A phenylalanine in a surface loop offers an aromatic landmark at this site on CcdB from Spirochaetales, a member of a bacterial toxin family. The design facing it is a helical minibinder of 82 residues. All structures and binding effects here are computed predictions; nothing has been measured.

Target: MGQFGIYQNKNALTKKAYPYLIDVQSSLLESLGTRLVVPMTEKAHFSDKIIKELNPTITIGGTEYIALVQQMAAIKKENMGKAIGECMNERQALLSAVDFLITGF

Starting binder: SPEFKAIITRQANLIEKWVLRQLKDQVKNADQRKKAEEVIRKIRELRRLLQDPGSSDEEIADAQEELNEATAQFWNAIIDSQ

The predicted pose of the binder on its target:
């Protein structure tokens, strides 16, 4: 599962805060040893909205999460957990948020 | 590259703004405040590296990872107190 795949977070230090990661890396770079991921946290923990353009909502199994695009980072492929699905309807919002982070517009 | 540093600088600025808002609105105890201060310390360290022409991309990436881990520890403390 490549770009827009949703994965369990295997990092013991961060997985409570960020139980899922979403892969935003182009499939053309799939041979690299790292993936560019955005951490996701449960929306209910974040009652205050922070940056609406950067924190799109993604629903997983009936629960709403927010993608913390400002915390996008490369991680080693070996540290990615089990693939649990794909981001289906939120791809445009994710791409717009990533573009905003990269360009500032 | 200047573009890479600009992106990382933007991330640091956005994370700082977010953490400072949570300090104002969500922080309820000394442990949470200490962890928020650790995030701010990691942001300062990352900014120092970004401004130093001698810094390697690896040093900057390591500091970014430390910032992300500190940010997660802050949120763990917020979540644990709810």
């Amino acid at each position: 599962m490549g770009q827009f795949g949703i994965y369990q977070n295997k990092n013991a230090l961060t997985k409570k805060a960020y139980p899922y990661l979403i892969d935003v890396q182009s499939s053309l770079l799939e041979s690299l040893g790292t993936r560019l991921v955005v951490p996701m946290t449960e929306k209910a923990h974040f009652s205050d909205k922070i940056i609406k353009e950067l924190n799109p909502t993604i629903t997983i199994g009936g629960t709403e999460y927010i993608a913390l695009v400002q915390q996008m980072a490369a991680i080693k492929k070996e540290n990615m957990g089990k693939a649990i699905g794909e981001c289906m309807n939120e791809r445009q919002a994710l791409l717009s948020a990533v573009d905003f982070l990269i360009t500032g517009f | 590259s200047p573009e890479f540093k600009a992106i990382i600088t933007r991330q640091a600025n956005l994370i700082e703004k977010w953490v400072l808002r949570q300090l104002k609105d969500q922080v309820k105890n000394a442990d949470q405040r200490k962890k928020a201060e650790e995030v701010i310390r990691k942001i300062r360290e990352l900014r120092r590296l970004l401004q130093d022409p001698g810094s390697s991309d690896e040093e900057i990436a390591d500091a970014q990872e430390e910032l992300n881990e500190a940010t997660a520890q802050f949120w763990n403390a917020i979540i644990d107190s709810q």

Every change is made to the binder's running best, initially the starting design.

## Variant 1: position 10

Problem. Binder Arg10, in helix 1, hydrogen-bonds to the target's Leu101 backbone and rests against Gly104. What does Arg10→Trp do to the predicted strength of the complex?

Solution. It weakens it greatly, and no reliable placement emerges. A rigid indole probably cannot replace arginine's long reach to backbone carbonyls at the end of a target helix.

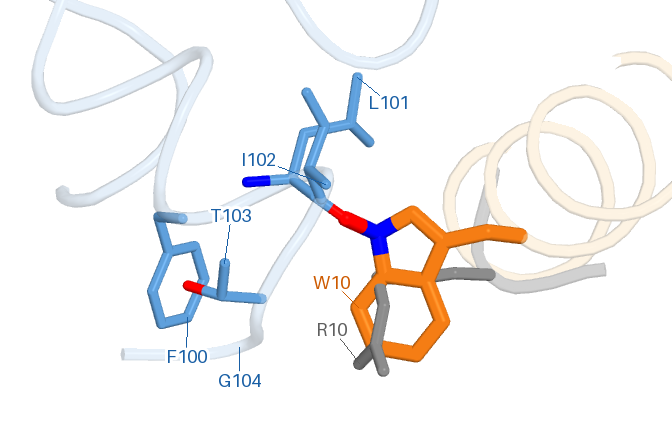
Arg10→Trp near target Leu101 and Gly104, with the old side chain gray, the new one orange and target residues blue. Throughout, dashed lines are the polar contacts of just the one model drawn; the text follows the consensus of the predictions, so the two can differ.

## Variant 2: positions 10, 14, 72, 73

Problem. Besides Arg10, binder Leu14 touches target Leu54 and Gln70; in helix 3, Ala72 meets target Thr14 and Tyr18, and Gln73 bonds to the Leu13 backbone. Is predicted binding better after Arg10→Trp/Leu14→Ala/Ala72→Asn/Gln73→Asn?

Solution. No, it is far worse, with an uncertain pose. Trp10 alone could account for this.

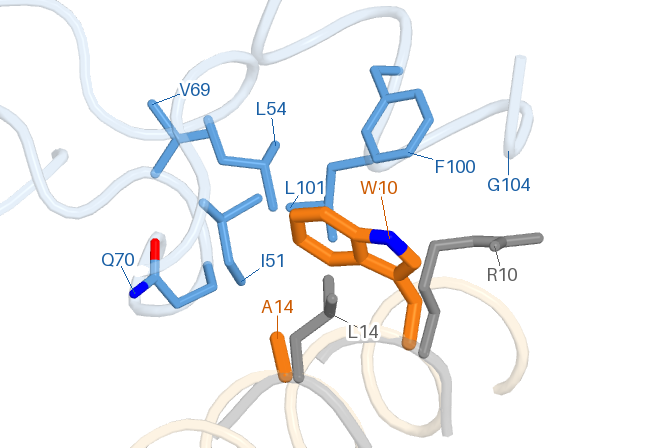
Arg10→Trp/Leu14→Ala overlaid on the earlier pose, near target Leu54, Gln70 and Leu101.

## Variant 3: positions 15, 71, 72, 75

Problem. Binder Ile15 contacts target Gln71, which Thr71 only grazes. Binder Ala72 meets target Tyr18, and Trp75 covers target Ala17 and Phe46. Would Ile15→Leu/Thr71→Ser/Ala72→Met/Trp75→Gly bind more weakly or more strongly?

Solution. Much more weakly, by prediction. Ser71 bonds to target Gln71 and Met72 reaches target Pro39, but Leu15 and Gly75 hardly make contact. Glycine may both leave a gap and loosen the helix.

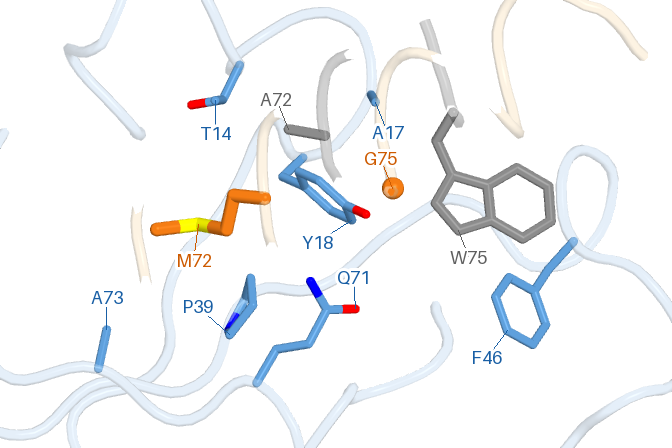
Ala72→Met/Trp75→Gly beside target Tyr18, Pro39 and Phe46.

## Variant 4: positions 7, 11, 22

Problem. Binder Ile7 touches target Ile102, Gln11 bonds to the target backbone at Gln70 and Met72, and Gln22 has no steady partner. Is Ile7→Tyr/Gln11→Lys/Gln22→Leu neutral for binding?

Solution. No, it is predicted to be very detrimental, leaving no dependable pose. One suspect is lysine, which cannot both donate and accept hydrogen bonds as glutamine does.

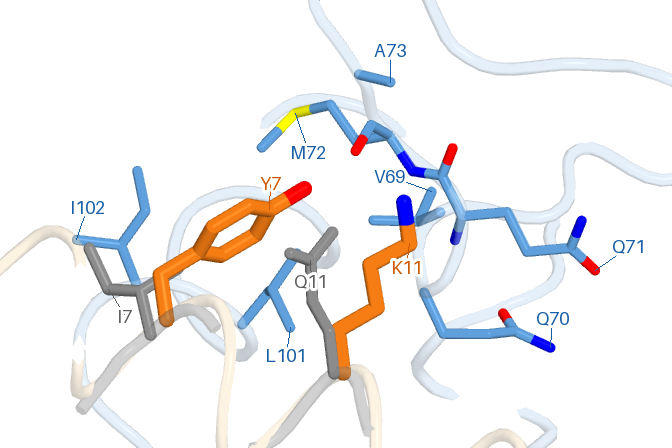
Gln11→Lys/Ile7→Tyr overlaid on the earlier pose, near target Gln70, Met72 and Ile102.

## Variant 5: position 75

Problem. Binder Trp75 lies against target Ala17 and Phe46. Does Trp75→Leu hold the target as well?

Solution. Yes, and the prediction is even better, making this the running best. Leu75 keeps both partners and adds target Tyr18, while binder Trp18 reaches target Ile51. A smaller hydrophobic side chain may let both helices settle closer.

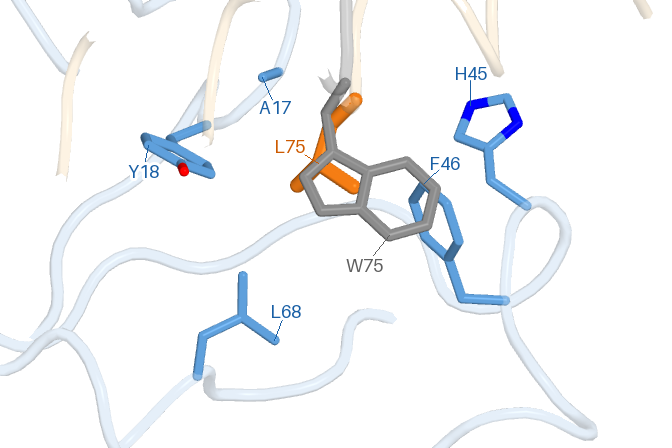
Trp75→Leu among target Ala17, Tyr18 and Phe46.

## Variant 6: positions 3, 10, 73, 80

Problem. Binder Glu3 has no regular partner, Arg10 bonds to the target backbone at Leu101 and Ile102, Gln73 to that at Leu13, and Asp80 pairs with target Lys16. What does Glu3→Leu/Arg10→Trp/Gln73→Glu/Asp80→Gln do to predicted binding?

Solution. It weakens it sharply, and the pose is unresolved. Trp10 is again the likely cause, though Gln80 also gives up a charge.

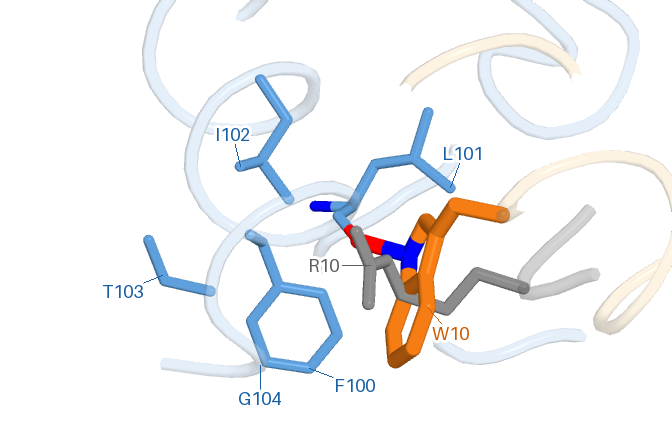
Arg10→Trp near target Leu101, Ile102 and Gly104.

## Variant 7: position 68

Problem. Binder Asn68, in helix 3, bonds to the target's Gln71 backbone. Is binding better after Asn68→Phe?

Solution. Better, yes, in the prediction, and Phe68 is carried forward. Its ring nestles against target Tyr18, Ala73 and Ile75. Covering this nonpolar patch apparently outweighs the lost hydrogen bond.

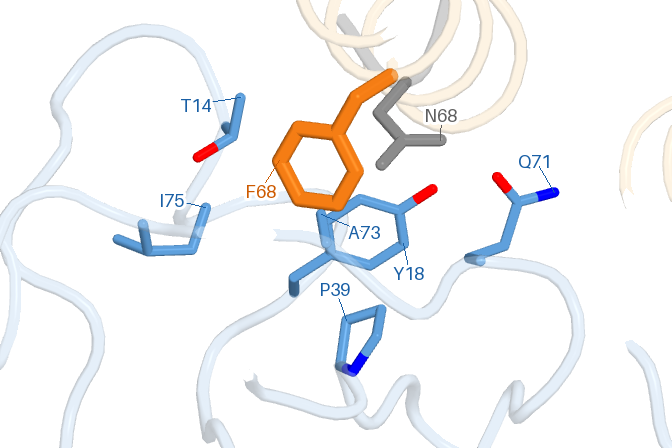
Asn68→Phe beside target Tyr18, Ala73 and Ile75.

## Variant 8: positions 10, 14, 73

Problem. Binder Arg10 and Gln73 keep their backbone bonds, and Leu14 sits against target Ile51 and Leu54. Would Arg10→Tyr/Leu14→Asn/Gln73→Ile bind more weakly or more strongly?

Solution. Far more weakly, most likely, according to the model. The binder shifts: Tyr10 leans on target Phe100 and Leu101, Asn14 on Gln70, and Ile73 scarcely touches. Binder Gln11 also loses its backbone bonds, suggesting that helix 1 has slipped.

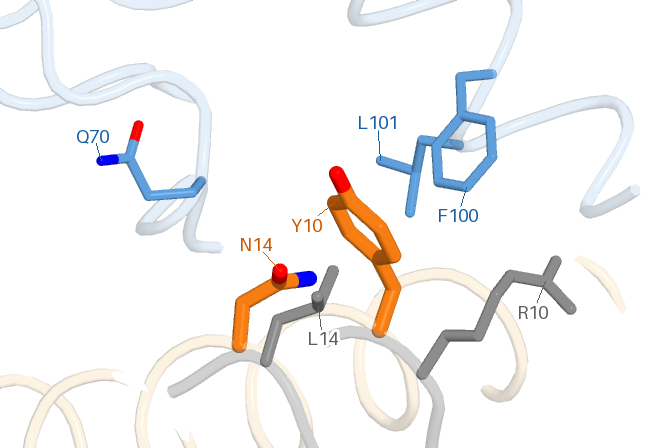
Arg10→Tyr/Leu14→Asn near target Gln70, Phe100 and Leu101, with the old binder overlaid on the new pose.

## Variant 9: positions 11, 15, 26

Problem. Binder Gln11 bonds to the target backbone, Ile15 contacts target Gln70 and Gln71, and Gln26 bonds to the target's His45 backbone and touches Lys49. Is Gln11→Ala/Ile15→Leu/Gln26→Arg neutral?

Solution. No, predicted binding falls steeply. Ala11 contacts only target Leu101, Leu15 only Gln71, and Arg26 nothing consistently. The missing backbone bonds are a plausible cause.

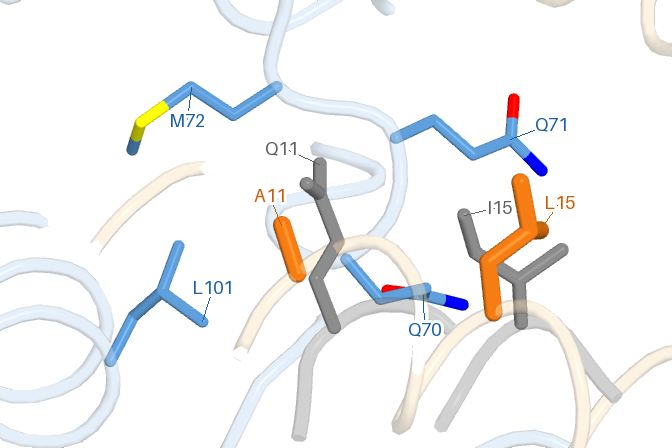
Gln11→Ala/Ile15→Leu near target Gln70, Gln71 and Leu101.

## Variant 10: position 78

Problem. Binder Ile78, late in helix 3, touches target Phe46. Does Ile78→Tyr hold on as well?

Solution. No, it is predicted to hold less well. Tyr78 meets target His45 instead, and binder Trp18 loses contacts. The ring may be too bulky for the space beside target Phe46.

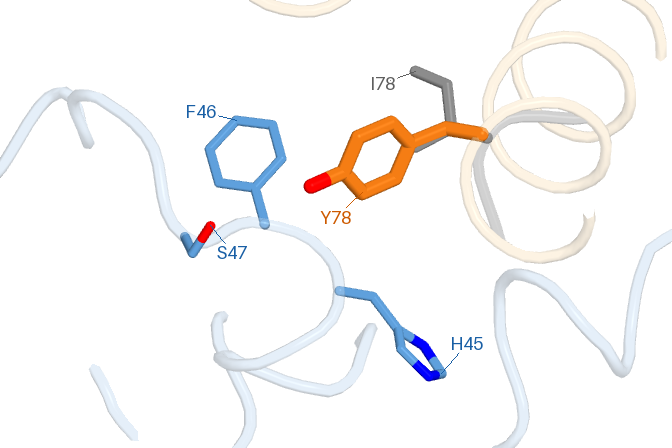
Ile78→Tyr near target His45 and Phe46.

## Variant 11: positions 14, 71, 72

Problem. Binder Leu14 adjoins target Ile51 and Leu54, Thr71 adjoins target Gln71, and Ala72 adjoins target Thr14 and Tyr18. What does Leu14→Trp/Thr71→Ile/Ala72→Glu do to the complex?

Solution. It greatly weakens predicted binding, with no trustworthy pose. Crowding or a buried charge could be responsible, but the changes cannot be separated.

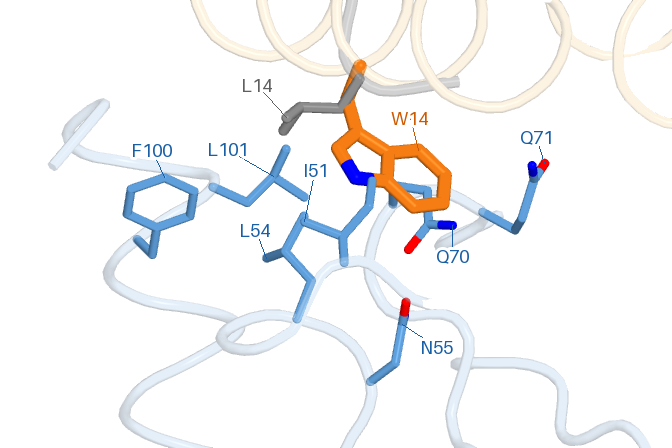
Leu14→Trp overlaid on the earlier pose, near target Ile51 and Leu54.

## Variant 12: position 11

Problem. Binder Gln11 bonds to the target backbone at Gln70 and Met72. Is predicted binding better after Gln11→Ala alone?

Solution. No, it is much worse. Ala11 merely brushes target Gln70 and Leu101, and binder Trp18 loses contacts too. The amide appears to anchor helix 1, and its loss could explain variants 4 and 9.

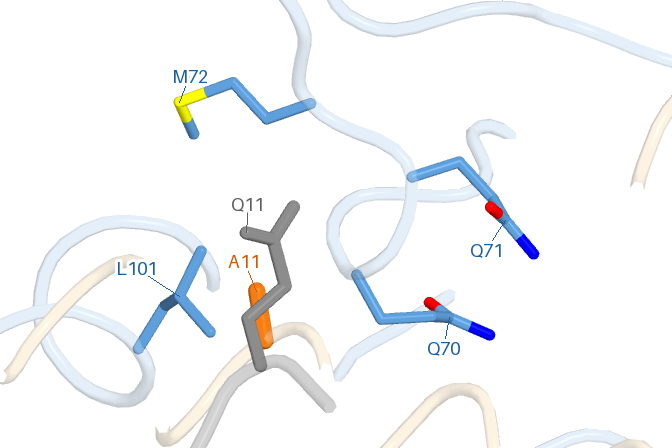
Gln11→Ala near target Gln70, Met72 and Leu101.

## Variant 13: position 18

Problem. Binder Trp18 touches target Phe46, Ile51 and Leu68 and bonds to the Lys49 backbone. Would Trp18→Met bind more weakly or more strongly?

Solution. Probably neither; the predictions are roughly equal, and Trp18 stays. Met18 settles against target Ile50. The contacts do not explain why losing so many partners costs so little.

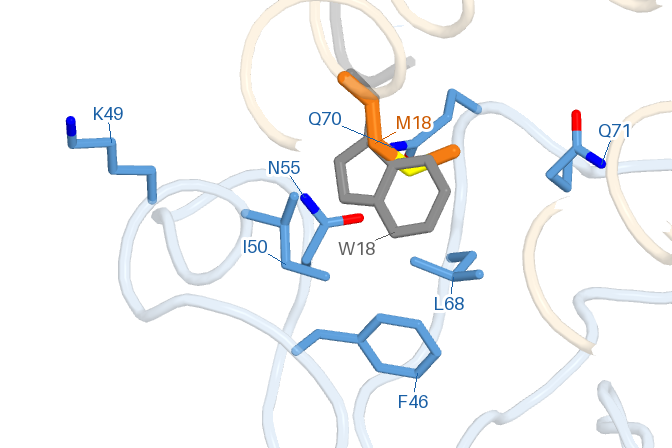
Trp18→Met near target Phe46, Lys49 and Ile50.

## Variant 14: positions 15, 18, 73, 79

Problem. Binder Ile15 contacts target Gln70 and Gln71, Trp18 and Gln73 sit as before, and Ile79 touches target Lys16 and His45. Is Ile15→Val/Trp18→Met/Gln73→Ile/Ile79→Arg neutral?

Solution. No, the predicted loss is large. Arg79 bonds to both old partners and Met18 meets target Asp48, but Val15 and Ile73 make only glancing contact. Poorer packing at 15, or a positive charge beside target Lys16, may contribute.

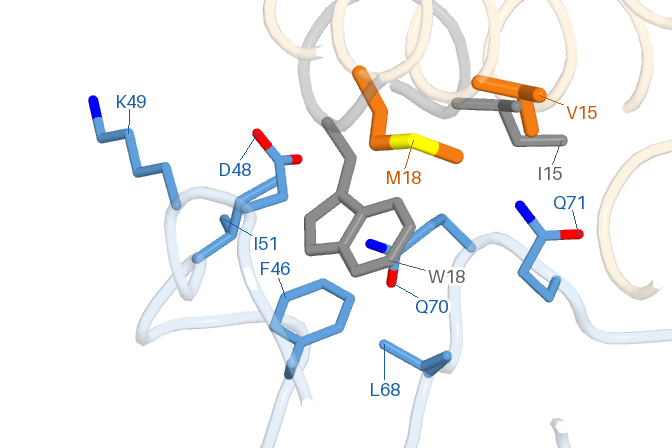
Trp18→Met/Ile15→Val near target Asp48, Gln70 and Gln71.

## Variant 15: positions 7, 14, 71, 76

Problem. Binder Ile7 touches target Ile102, Leu14 touches target Ile51 and Leu54, and Thr71 touches target Gln71. Binder Asn76 bonds to the target backbone at Leu13 and Ala17. Does Ile7→Met/Leu14→Ile/Thr71→Ser/Asn76→Ala hold on as well?

Solution. Yes, and better by prediction, so all are kept. Met7 spreads over target Met72, Leu101 and Ile102; Ile14 meets target Leu54 and Gln70; Ser71 bonds to target Gln71; Ala76 rests on target Lys16. Improved fit may offset the lost bonds, though no single change can be credited.

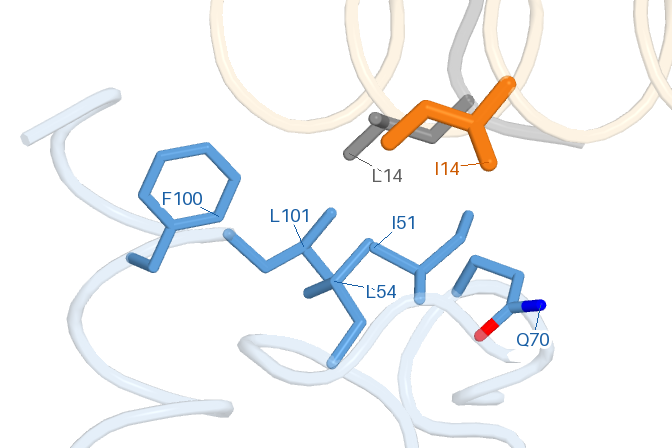
Leu14→Ile beside target Ile51, Leu54 and Gln70.

## Variant 16: positions 64, 65, 68

Problem. Binder Gln64 skims target Met72 and Ala73, Glu65 forms a salt bridge with target Lys76, and Phe68 covers the patch around target Tyr18. What does Gln64→Tyr/Glu65→Met/Phe68→Val do to predicted binding?

Solution. It weakens it severely. Tyr64 bonds to the target's Gln70 and Met72 backbone and Met65 touches target Ala73, but Val68 leaves the patch bare. Given variant 7, losing the ring probably matters.

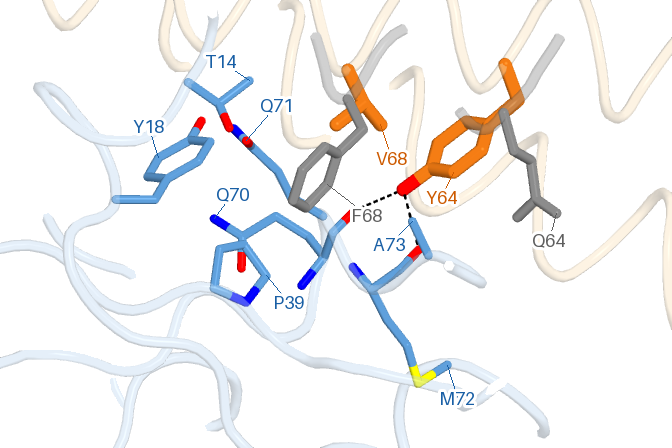
Phe68→Val/Gln64→Tyr near target Tyr18, Gln70 and Met72.

## Variant 17: positions 26, 65, 73

Problem. Binder Gln26 and Gln73 now only graze target Ser47 and Leu13, respectively, while Glu65 pairs with target Lys76. Is binding better after Gln26→Lys/Glu65→Leu/Gln73→Ile?

Solution. Better, yes, as predicted, and all are carried forward. Lys26 and Ile73 remain marginal, Leu65 lies against target Ile75, and binder Gln22 gains a bond to target Asp48. Nonpolar packing may outweigh an exposed salt bridge, although Leu65 is not tested alone.

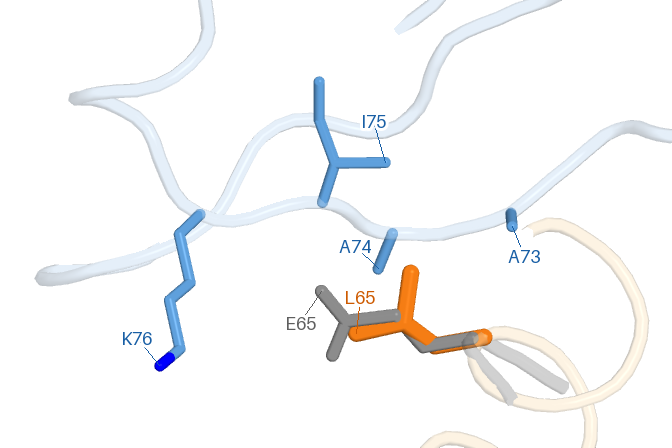
Glu65→Leu near target Ile75 and Lys76.

## What the target wants

Variant 17, which includes the changes from variants 5, 7 and 15, is the overall best. Its modelled interface is confident, and its predicted binding is far better than the starting design's.

Final binder: SPEFKAMITRQANIIEKWVLRQLKDKVKNADQRKKAEEVIRKIRELRRLLQDPGSSDEEIADAQLELFEASAIFLAAIIDSQ

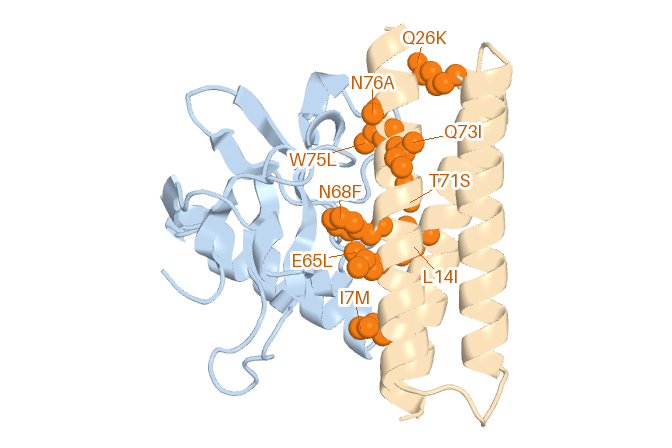
The final complex, with the target pale blue, the binder pale orange and side chains that differ from the start as orange spheres.

On binder helix 1, the predictions favor polar side chains that reach the target backbone: Arg10 for Leu101 and Ile102, and Gln11 for Gln70 and Met72. Around them they favor medium-sized hydrophobic residues at 7, 14 and 15, while 18 accepts tryptophan or methionine.

On helix 3, they favor an aromatic ring at 68 against target Tyr18, Ala73 and Ile75, and leucine at 75 beside target Phe46. Leu65 and small residues at 71, 72 and 76 fit the best design, though their individual contributions are untested.

The predictions argue against aromatic replacements at 10 or 78, against removing the amide at 11 and, less directly, against shrinking 68 to valine or 75 to glycine.